The target is the homeodomain phBC6A51-type domain-containing protein from Poribacteria bacterium.

Target sequence: MRRLNTKNILTACEMSFAGKTDTEIATTLETSVSNVSRWRKNPIWIEFEQELITAHKESLLEAHRLATLED

Starting nanobody, numbered sequentially along the chain: QVQLQESGGGLVQAGGSLRLSCAASGSNIYLYSIGWYRQAPGKEREFVAGISYLDDTKYADSVKGRFTISRDNAKNTVYLQMNSLKPEDTAVYYCAVFRPSLGGGPDYNPRDAGYWGQGTQVTVSS

Predicted structure:
Amino acid sequence: MRRLNTKNILTACEMSFAGKTDTEIATTLETSVSNVSRWRKNPIWIEFEQELITAHKESLLEAHRLATLED
Amino acid sequence: QVQLQESGGGLVQAGGSLRLSCAASGSNIYLYSIGWYRQAPGKEREFVAGISYLDDTKYADSVKGRFTISRDNAKNTVYLQMNSLKPEDTAVYYCAVFRPSLGGGPDYNPRDAGYWGQGTQVTVSS
Repeated sequence: MRRLNTKNILTACEMSFAGKTDTEIATTLETSVSNVSRWRKNPIWIEFEQELITAHKESLLEAHRLATLED
Repeated sequence: QVQLQESGGGLVQAGGSLRLSCAASGSNIYLYSIGWYRQAPGKEREFVAGISYLDDTKYADSVKGRFTISRDNAKNTVYLQMNSLKPEDTAVYYCAVFRPSLGGGPDYNPRDAGYWGQGTQVTVSS
């Protein structure tokens, strides 16, 4: 399927990474909980989630570096 | 590892148009936000335009209404359409890639860019 699902999958993955439940995601994106569950298995979700994890890890490492400078 | 290559620069008279391309390889651009920057001799690199992985666009005030950023994921390329060009637009133009972050898109701080292109010269004569 088409580009429309790509943006929804990226948004849903971002919401899940920020701690939103599948129900909250489904409500916001006007779709079903089962559709959100299906999106979690999509390669786009998996690839984007890895990018979010990498960016978050880099942010935590920088925060740790700054904290050790203050100590 | 994303590699970026800018193209489409050149010499143009004031009032003219150019379209810059930022072609990516090594990864898919639909995962990232892309920003265009420019640097004139003796000046700091400045933000021009950005497009998020959700296709939200952002422009510097100096180019609003004249420049348009767009993305073609199938071609793995971002475009900057530059209309009504002025001599003040003369610079080397660079594109940069940003990883996604919580909150939708980056602030386009150049220190946060993951990868940069090599640049393409745009010269606008009066």

The structures here are computed, and every effect on binding comes from a calculation on the modelled interface, not from an experiment.

## Mutant 1

What happens to the starting nanobody, our first template, with methionine in place of Leu31, phenylalanine in place of Tyr32 and phenylalanine in place of Leu54?

Result: The mutant is a poorer predicted binder. In the template, Leu31 of CDR1 rests against the target's Glu47, Phe48 and Glu51, Tyr32 hydrogen-bonds to Glu51, and Leu54 of CDR2 touches Leu10. Phenylalanine cannot make that hydrogen bond, but the mutant has no reliable pose, so the cause remains open.

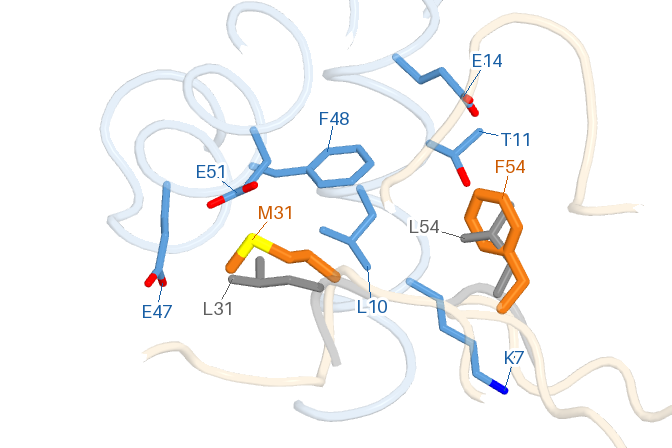
Methionine at 31 and phenylalanine at 54 near target Leu10, Phe48 and Glu51, with old side chains gray, new ones orange and target residues blue. Here and below, any dashes link polar atoms that lie close in one sampled model; the text counts only contacts that most of the models share.

## Mutant 2

How does the design respond to isoleucine in place of Leu31, tryptophan in place of Tyr53 and threonine in place of Ser101?

Result: Predicted binding is about the same, and the template stays. Ile31 keeps leucine's partners, and Thr101 in CDR3 only grazes the target. Trp53 gives up tyrosine's hydrogen bond to the target's Glu14 but spreads over Leu10, Thr11, Glu14 and Phe48. The binder's Gly103 gains a backbone hydrogen bond to Glu14, while its Leu54 leaves Leu10. Gains and losses may cancel.

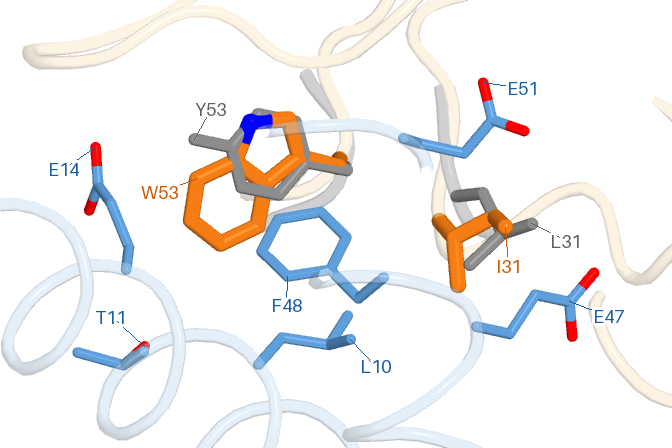
Tryptophan at 53 and isoleucine at 31 with target Leu10, Thr11, Glu14 and Phe48.

## Mutant 3

What if tryptophan in place of Tyr53 comes with tyrosine in place of Leu31 and asparagine in place of Leu102?

Result: This combination makes a poorer predicted binder, with no dependable pose. Trp53 was accommodated before, so suspicion falls on its companions. Tyrosine may crowd position 31, and polar asparagine seems ill suited to the target's nonpolar Phe17 and Ala18, which Leu102 covers.

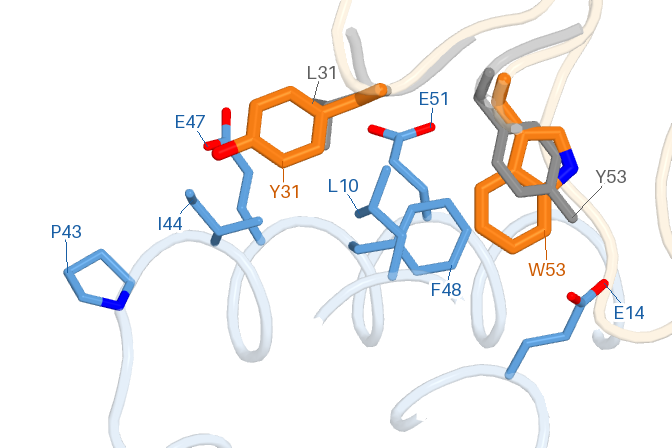
Tryptophan at 53 and tyrosine at 31, laid onto the template's pose, near target Leu10, Glu14, Glu47 and Phe48.

## Mutant 4

What does leucine in place of Tyr32 do on its own?

Result: It gives a poorer predicted binder. Tyr32 both lies against the target's Glu51 and hydrogen-bonds to it. Leucine has neither the flat ring nor the hydroxyl, and with the pose uncertain we cannot yet tell which matters.

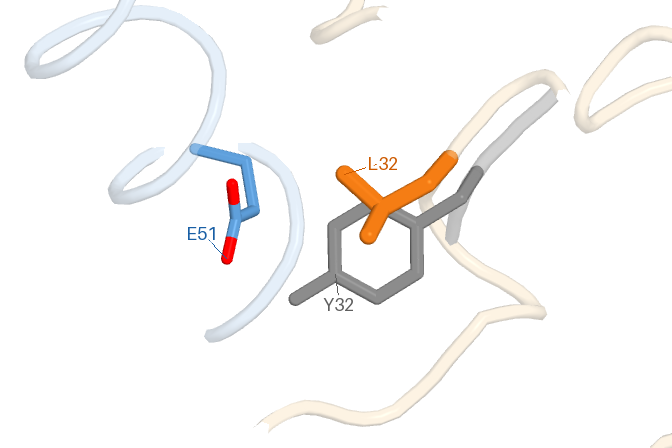
Leucine at 32 beside target Glu51.

## Mutant 5

What follows from tyrosine in place of Asn28, phenylalanine in place of Tyr30 and tryptophan in place of Tyr53?

Result: We get a better predicted binder, and all three edits enter the template. Tyr28 leans on the target's Glu47, which asparagine hardly reached. Phe30 loses a hydrogen bond to Glu47 but keeps Ile44 and adds Thr6. Trp53 again spans Leu10, Thr11, Glu14 and Phe48.

The binder's Leu54 trades its Leu10 contact for a backbone hydrogen bond to the target's Lys7, and Gly103 forms one to Glu14. Broader aromatic coverage of the helices plausibly helps, though no single edit can take the credit.

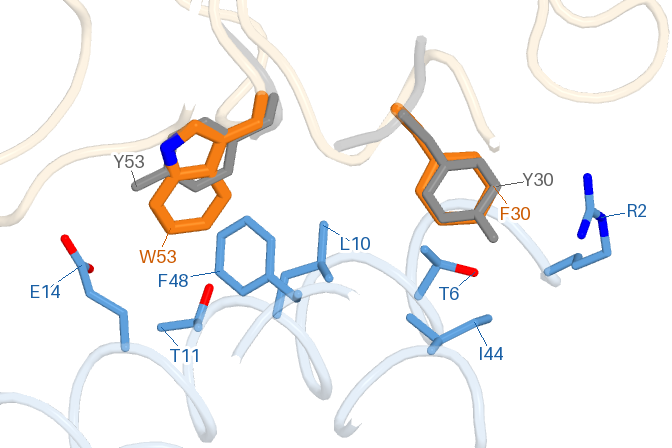
Tryptophan at 53 and phenylalanine at 30 among target Thr6, Leu10, Glu14, Ile44 and Phe48.

## Mutant 6

How does this template take tyrosine in place of Phe30, serine in place of Tyr32 and phenylalanine in place of Pro100?

Result: The mutant is a far poorer predicted binder and cannot be placed reliably. Pro100 in CDR3 nestles against the target's Phe48, Glu51 and Leu52, and phenylalanine may be too bulky there. Serine also removes the ring beside Glu51, and the effects cannot be separated.

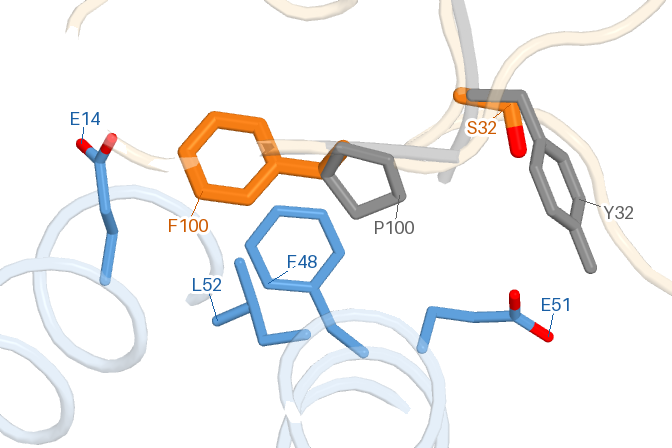
Phenylalanine at 100 and serine at 32, overlaid on the template's pose, with target Phe48, Glu51 and Leu52.

## Mutant 7

What about leucine in place of Tyr32, methionine in place of Arg99 and aspartate in place of Gly103?

Result: A far poorer predicted binder emerges, without a trustworthy pose. Leucine at 32 was already costly alone. Neutral methionine cannot replace the salt bridge from Arg99 to the target's Glu51, and aspartate may be repelled by Glu14, which the Gly103 backbone hydrogen-bonds.

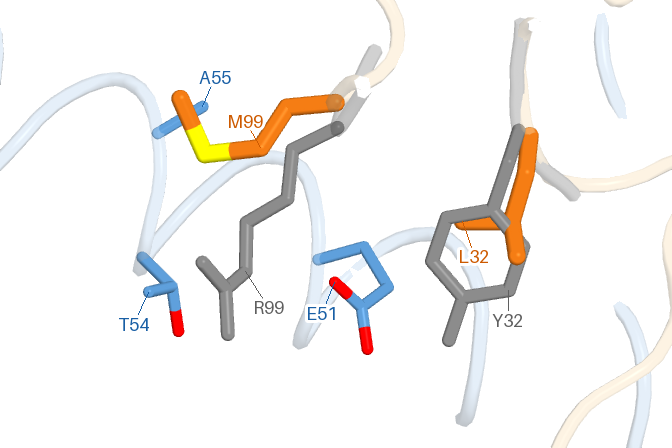
Methionine at 99 and leucine at 32, laid onto the template's pose, by target Glu51, Thr54 and Ala55.

## Mutant 8

Where do isoleucine in place of Ser27, arginine in place of Tyr32 and threonine in place of Leu54 lead?

Result: They produce a much poorer predicted binder. The template's Ser27 hydrogen-bonds to the target's Glu47, which an isoleucine side chain cannot do, and Leu54 sits against Lys7. Arginine at 32 could in principle pair with Glu51, but no convincing pose supports that or singles out a cause.

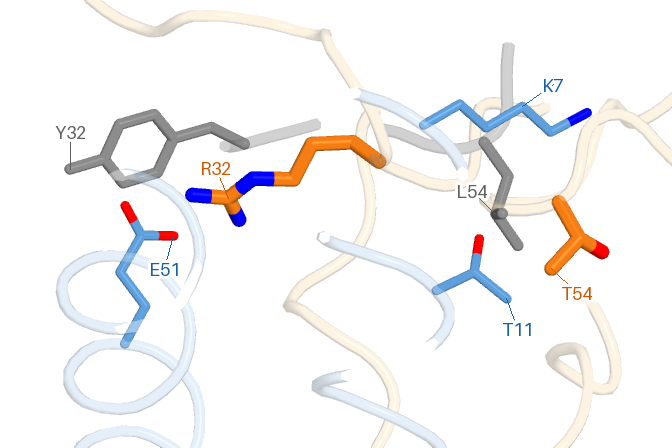
Threonine at 54 and arginine at 32 with target Lys7, Thr11 and Glu51.

## Mutant 9

What is the effect of tryptophan in place of Tyr32?

Result: The edit makes the design a poorer predicted binder. Trp32 still lies on the target's Glu51 but loses the hydrogen bond, and a new contact between the binder's Leu31 and the target's Leu10 does not compensate. Either the missing bond or the larger ring could be responsible.

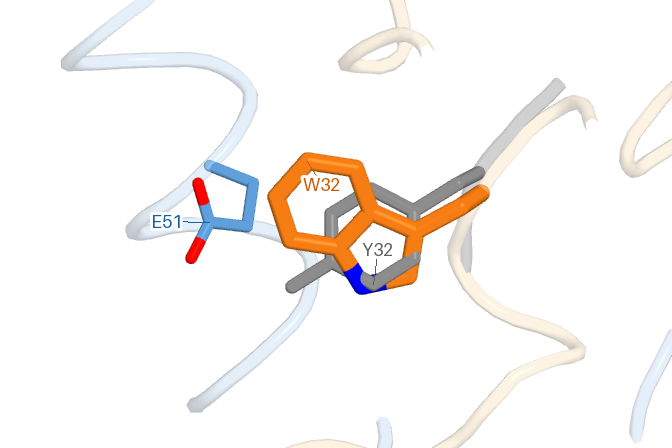
Tryptophan at 32 beside target Glu51.

## Mutant 10

What comes of phenylalanine in place of Ser27, glycine in place of Pro100 and tyrosine in place of Gly103?

Result: This is a far poorer predicted binder, with an unresolved pose. The edits remove the hydroxyl beside the target's Glu47 and the proline ring against Phe48 and Leu52, and they add bulk where the loop approaches Glu14. Any of these could contribute.

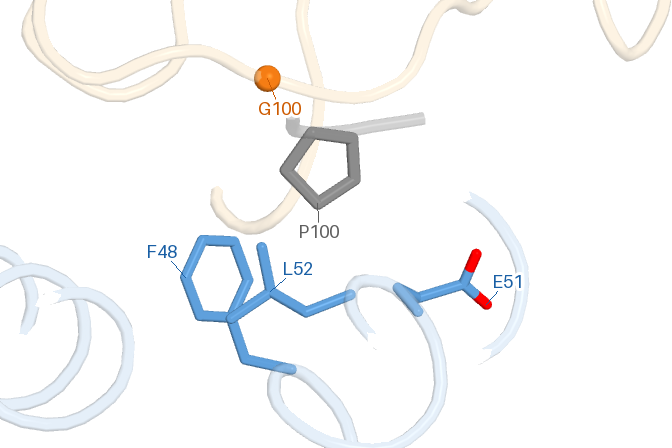
Glycine at 100, overlaid on the template's pose, near target Phe48, Glu51 and Leu52.

## Mutant 11

How does the design fare with threonine in place of Ser27, phenylalanine in place of Tyr28 and histidine in place of Phe30?

Result: It becomes a much poorer predicted binder. In the template, Ser27 and Tyr28 meet the target's Glu47, while Phe30 covers Thr6 and Ile44. Polar histidine may suit that patch less well, but without a reliable pose the contacts cannot explain so large a loss from such similar side chains.

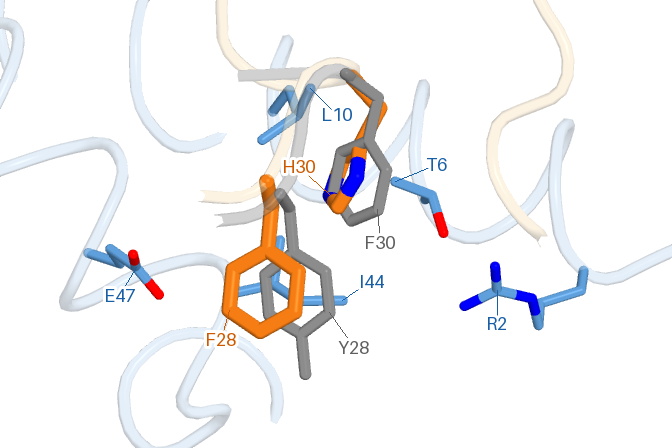
Histidine at 30 and phenylalanine at 28, laid onto the template's pose, near target Thr6, Ile44 and Glu47.

## Mutant 12

What should we expect from serine in place of Phe30, phenylalanine in place of Tyr32 and tyrosine in place of Leu102?

Result: The outcome is a far poorer predicted binder with no settled pose. Serine is probably too small to cover the target's Thr6 and Ile44. The contacts of Tyr32 with Glu51 and of Leu102 with Glu14, Phe17 and Ala18 are also at stake, so the blame stays uncertain.

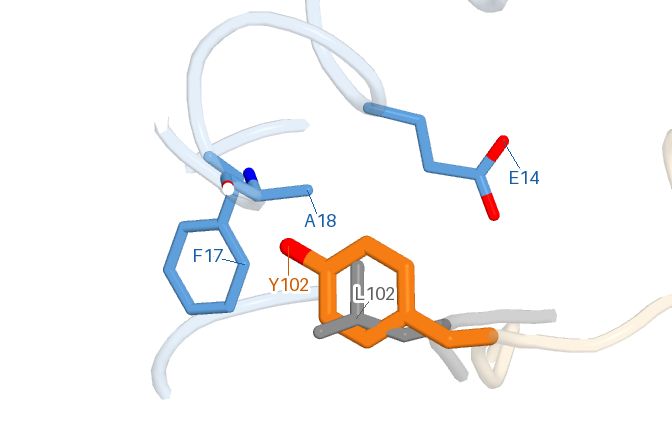
Tyrosine at 102, overlaid on the template's pose, by target Glu14, Phe17 and Ala18.

## Mutant 13

What changes with isoleucine in place of Leu31, serine in place of Arg99 and serine in place of Gly103?

Result: The mutant is a poorer predicted binder. Ile31 keeps the target's Glu47 and Phe48 and adds Glu51. Ser99, however, loses arginine's salt bridge to Glu51 and its packing on Thr54 and Ala55, and Ser103 loses the backbone hydrogen bond to Glu14. These CDR3 losses are the likelier cause.

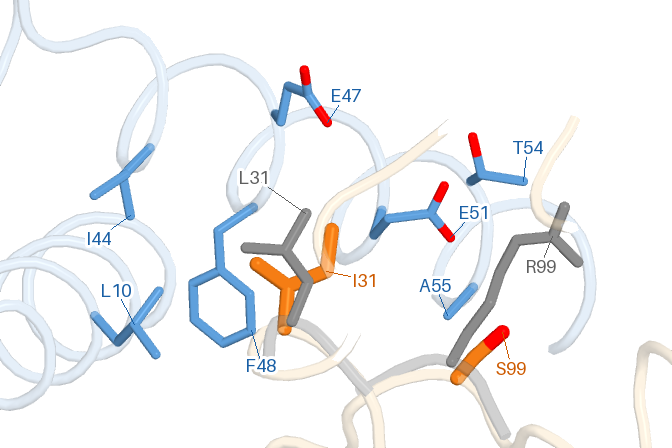
Isoleucine at 31 and serine at 99 with target Phe48, Glu51, Thr54 and Ala55.

## Mutant 14

What does threonine in place of Ser101 do alone?

Result: It yields a better predicted binder and joins the template. Serine only brushes the target's Glu14 and Leu52, and threonine adds a faint touch on Ala55, while the binder's Leu102 slips off Glu14. The contacts hardly explain the gain, though the branched side chain may steady CDR3.

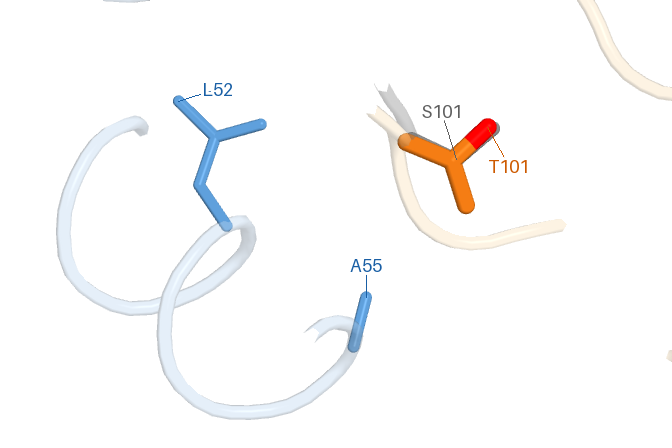
Threonine at 101 near target Leu52 and Ala55.

## Mutant 15

What happens with glutamate in place of Tyr28, tyrosine in place of Phe30 and valine in place of Gly104?

Result: Together they make a far poorer predicted binder. Tyr30 keeps the target's Thr6 and Ile44, but Glu28 and Val104 lose the light contacts their predecessors had with Glu47 and Glu14. Those losses seem too small to explain the drop, and charge repulsion at 28 or loop strain at 104 may contribute.

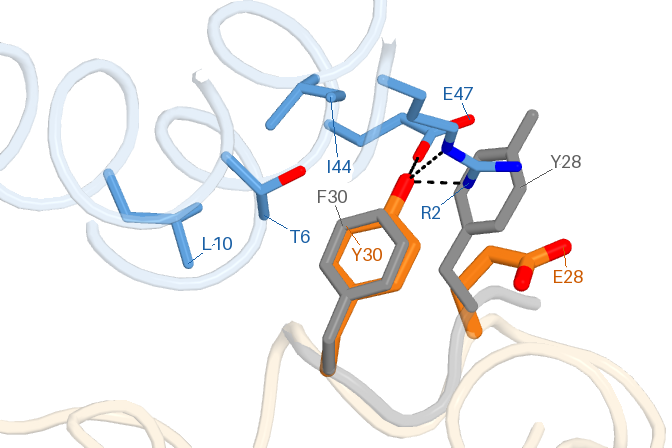
Tyrosine at 30 and glutamate at 28 near target Thr6, Ile44 and Glu47.

## Mutant 16

How does phenylalanine in place of Ser27 behave by itself?

Result: This one edit gives a far poorer predicted binder, and the pose becomes unreliable. A bulky ring replaces the hydroxyl that hydrogen-bonds to the target's Glu47. Since the isoleucine and threonine mutants also fared badly, albeit with other edits, serine's small size may matter as well as its bond.

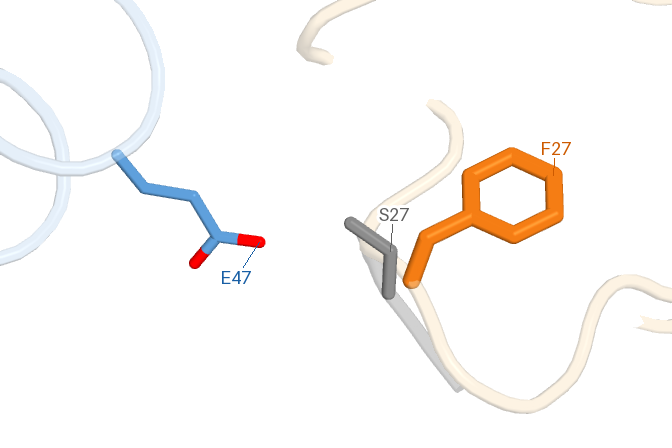
Phenylalanine at 27, laid onto the template's pose, beside target Glu47.

## Mutant 17

And what of methionine in place of Leu31, with nothing else changed?

Result: Methionine makes for a poorer predicted binder. It keeps the target's Glu47 and Phe48 and reaches Ile44, while the binder's Phe30 gains Leu10 and Leu102 regains Glu14. The added contacts do not explain a loss, but a flexible chain may cost more to fix in position than a branched one.

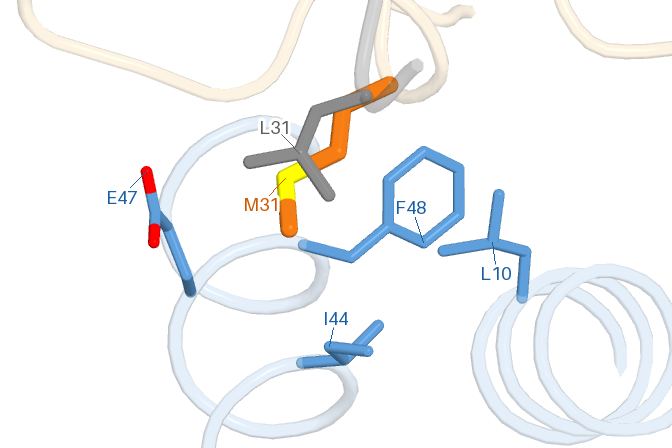
Methionine at 31 with target Leu10, Ile44, Glu47 and Phe48.

## Mutant 18

What do isoleucine in place of Leu31, phenylalanine in place of Tyr32 and arginine in place of Leu54 do together?

Result: The mutant is a better predicted binder, and all three edits are carried forward. Arg54 keeps the backbone hydrogen bond to the target's Lys7 and adds a salt bridge to Glu14. Ile31 holds Glu47 and Phe48, and Tyr28 gains Ile44. Phe32 stays on Glu51 without a hydrogen bond, so the hydroxyl is dispensable in this setting. The salt bridge is a plausible source of the gain, but it is not tested alone.

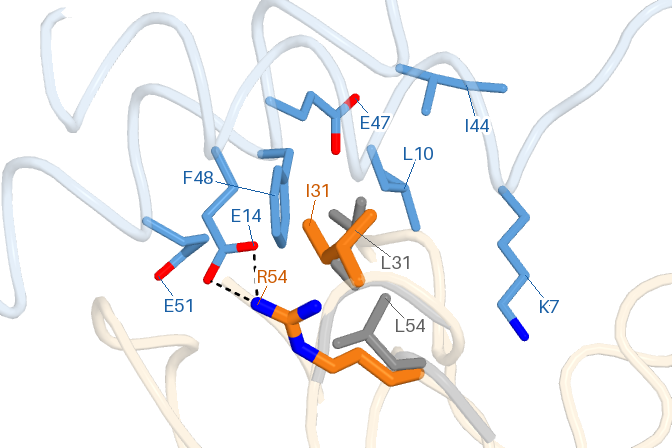
Isoleucine at 31 and arginine at 54 among target Lys7, Glu14, Glu47 and Phe48.

## Mutant 19

What results from tyrosine in place of Phe32, isoleucine in place of Arg54 and tyrosine in place of Leu102?

Result: We get a poorer predicted binder, and the template stands. Tyr32 recovers its hydrogen bond to the target's Glu51, and Tyr102 covers Phe17 and Ala18 as leucine does. Ile54 keeps the backbone bond to Lys7 but loses the Glu14 salt bridge, which suggests, without proving, that the charge matters.

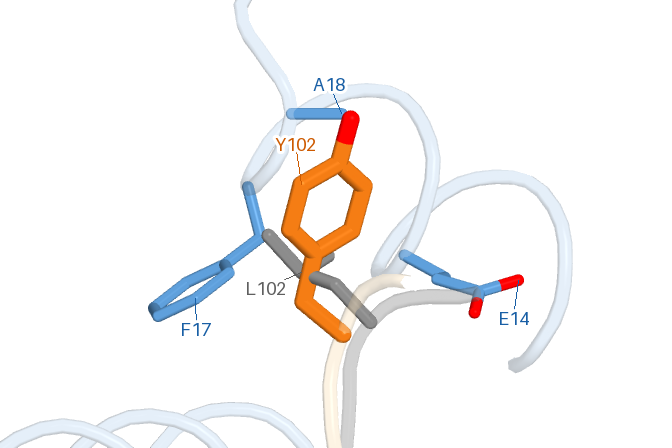
Tyrosine at 102 with target Glu14, Phe17 and Ala18.

## What the target wants

Mutant 18 is the best design overall, a far better predicted binder than the start, with a confidently modelled interface. It carries Tyr28, Phe30, Ile31, Phe32, Trp53, Arg54 and Thr101.

Final sequence: QVQLQESGGGLVQAGGSLRLSCAASGSYIFIFSIGWYRQAPGKEREFVAGISWRDDTKYADSVKGRFTISRDNAKNTVYLQMNSLKPEDTAVYYCAVFRPTLGGGPDYNPRDAGYWGQGTQVTVSS

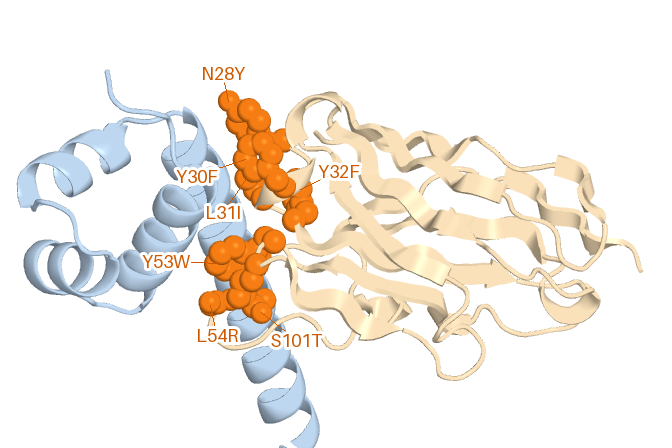
The final complex, with the target pale blue, the binder pale orange and side chains that differ from the start as orange spheres.

The predictions favor covering the target's helical face with rings and compact nonpolar side chains. On the binder, that means Tyr28 and Phe30 around the target's Ile44, Trp53 across Leu10 and Phe48, isoleucine or leucine at 31 and proline at 100 against Phe48, and Leu102 on Phe17 and Ala18. Position 32 does best with a six-membered ring beside Glu51, and position 101 with threonine.

They also favor matching the surrounding charges. The binder's Arg54 pairs with the target's Glu14, Arg99 with Glu51 and Glu58, and Asp55 with Lys7, while little Ser27 hydrogen-bonds to Glu47.

The clearest edits to avoid, each unfavorable alone in the predictions, are phenylalanine at 27, methionine at 31, and leucine or tryptophan at 32. Evidence from combined edits is less direct, but it argues against adding acidic side chains near the target's glutamates, removing either arginine, or replacing Pro100, Gly103 or Gly104.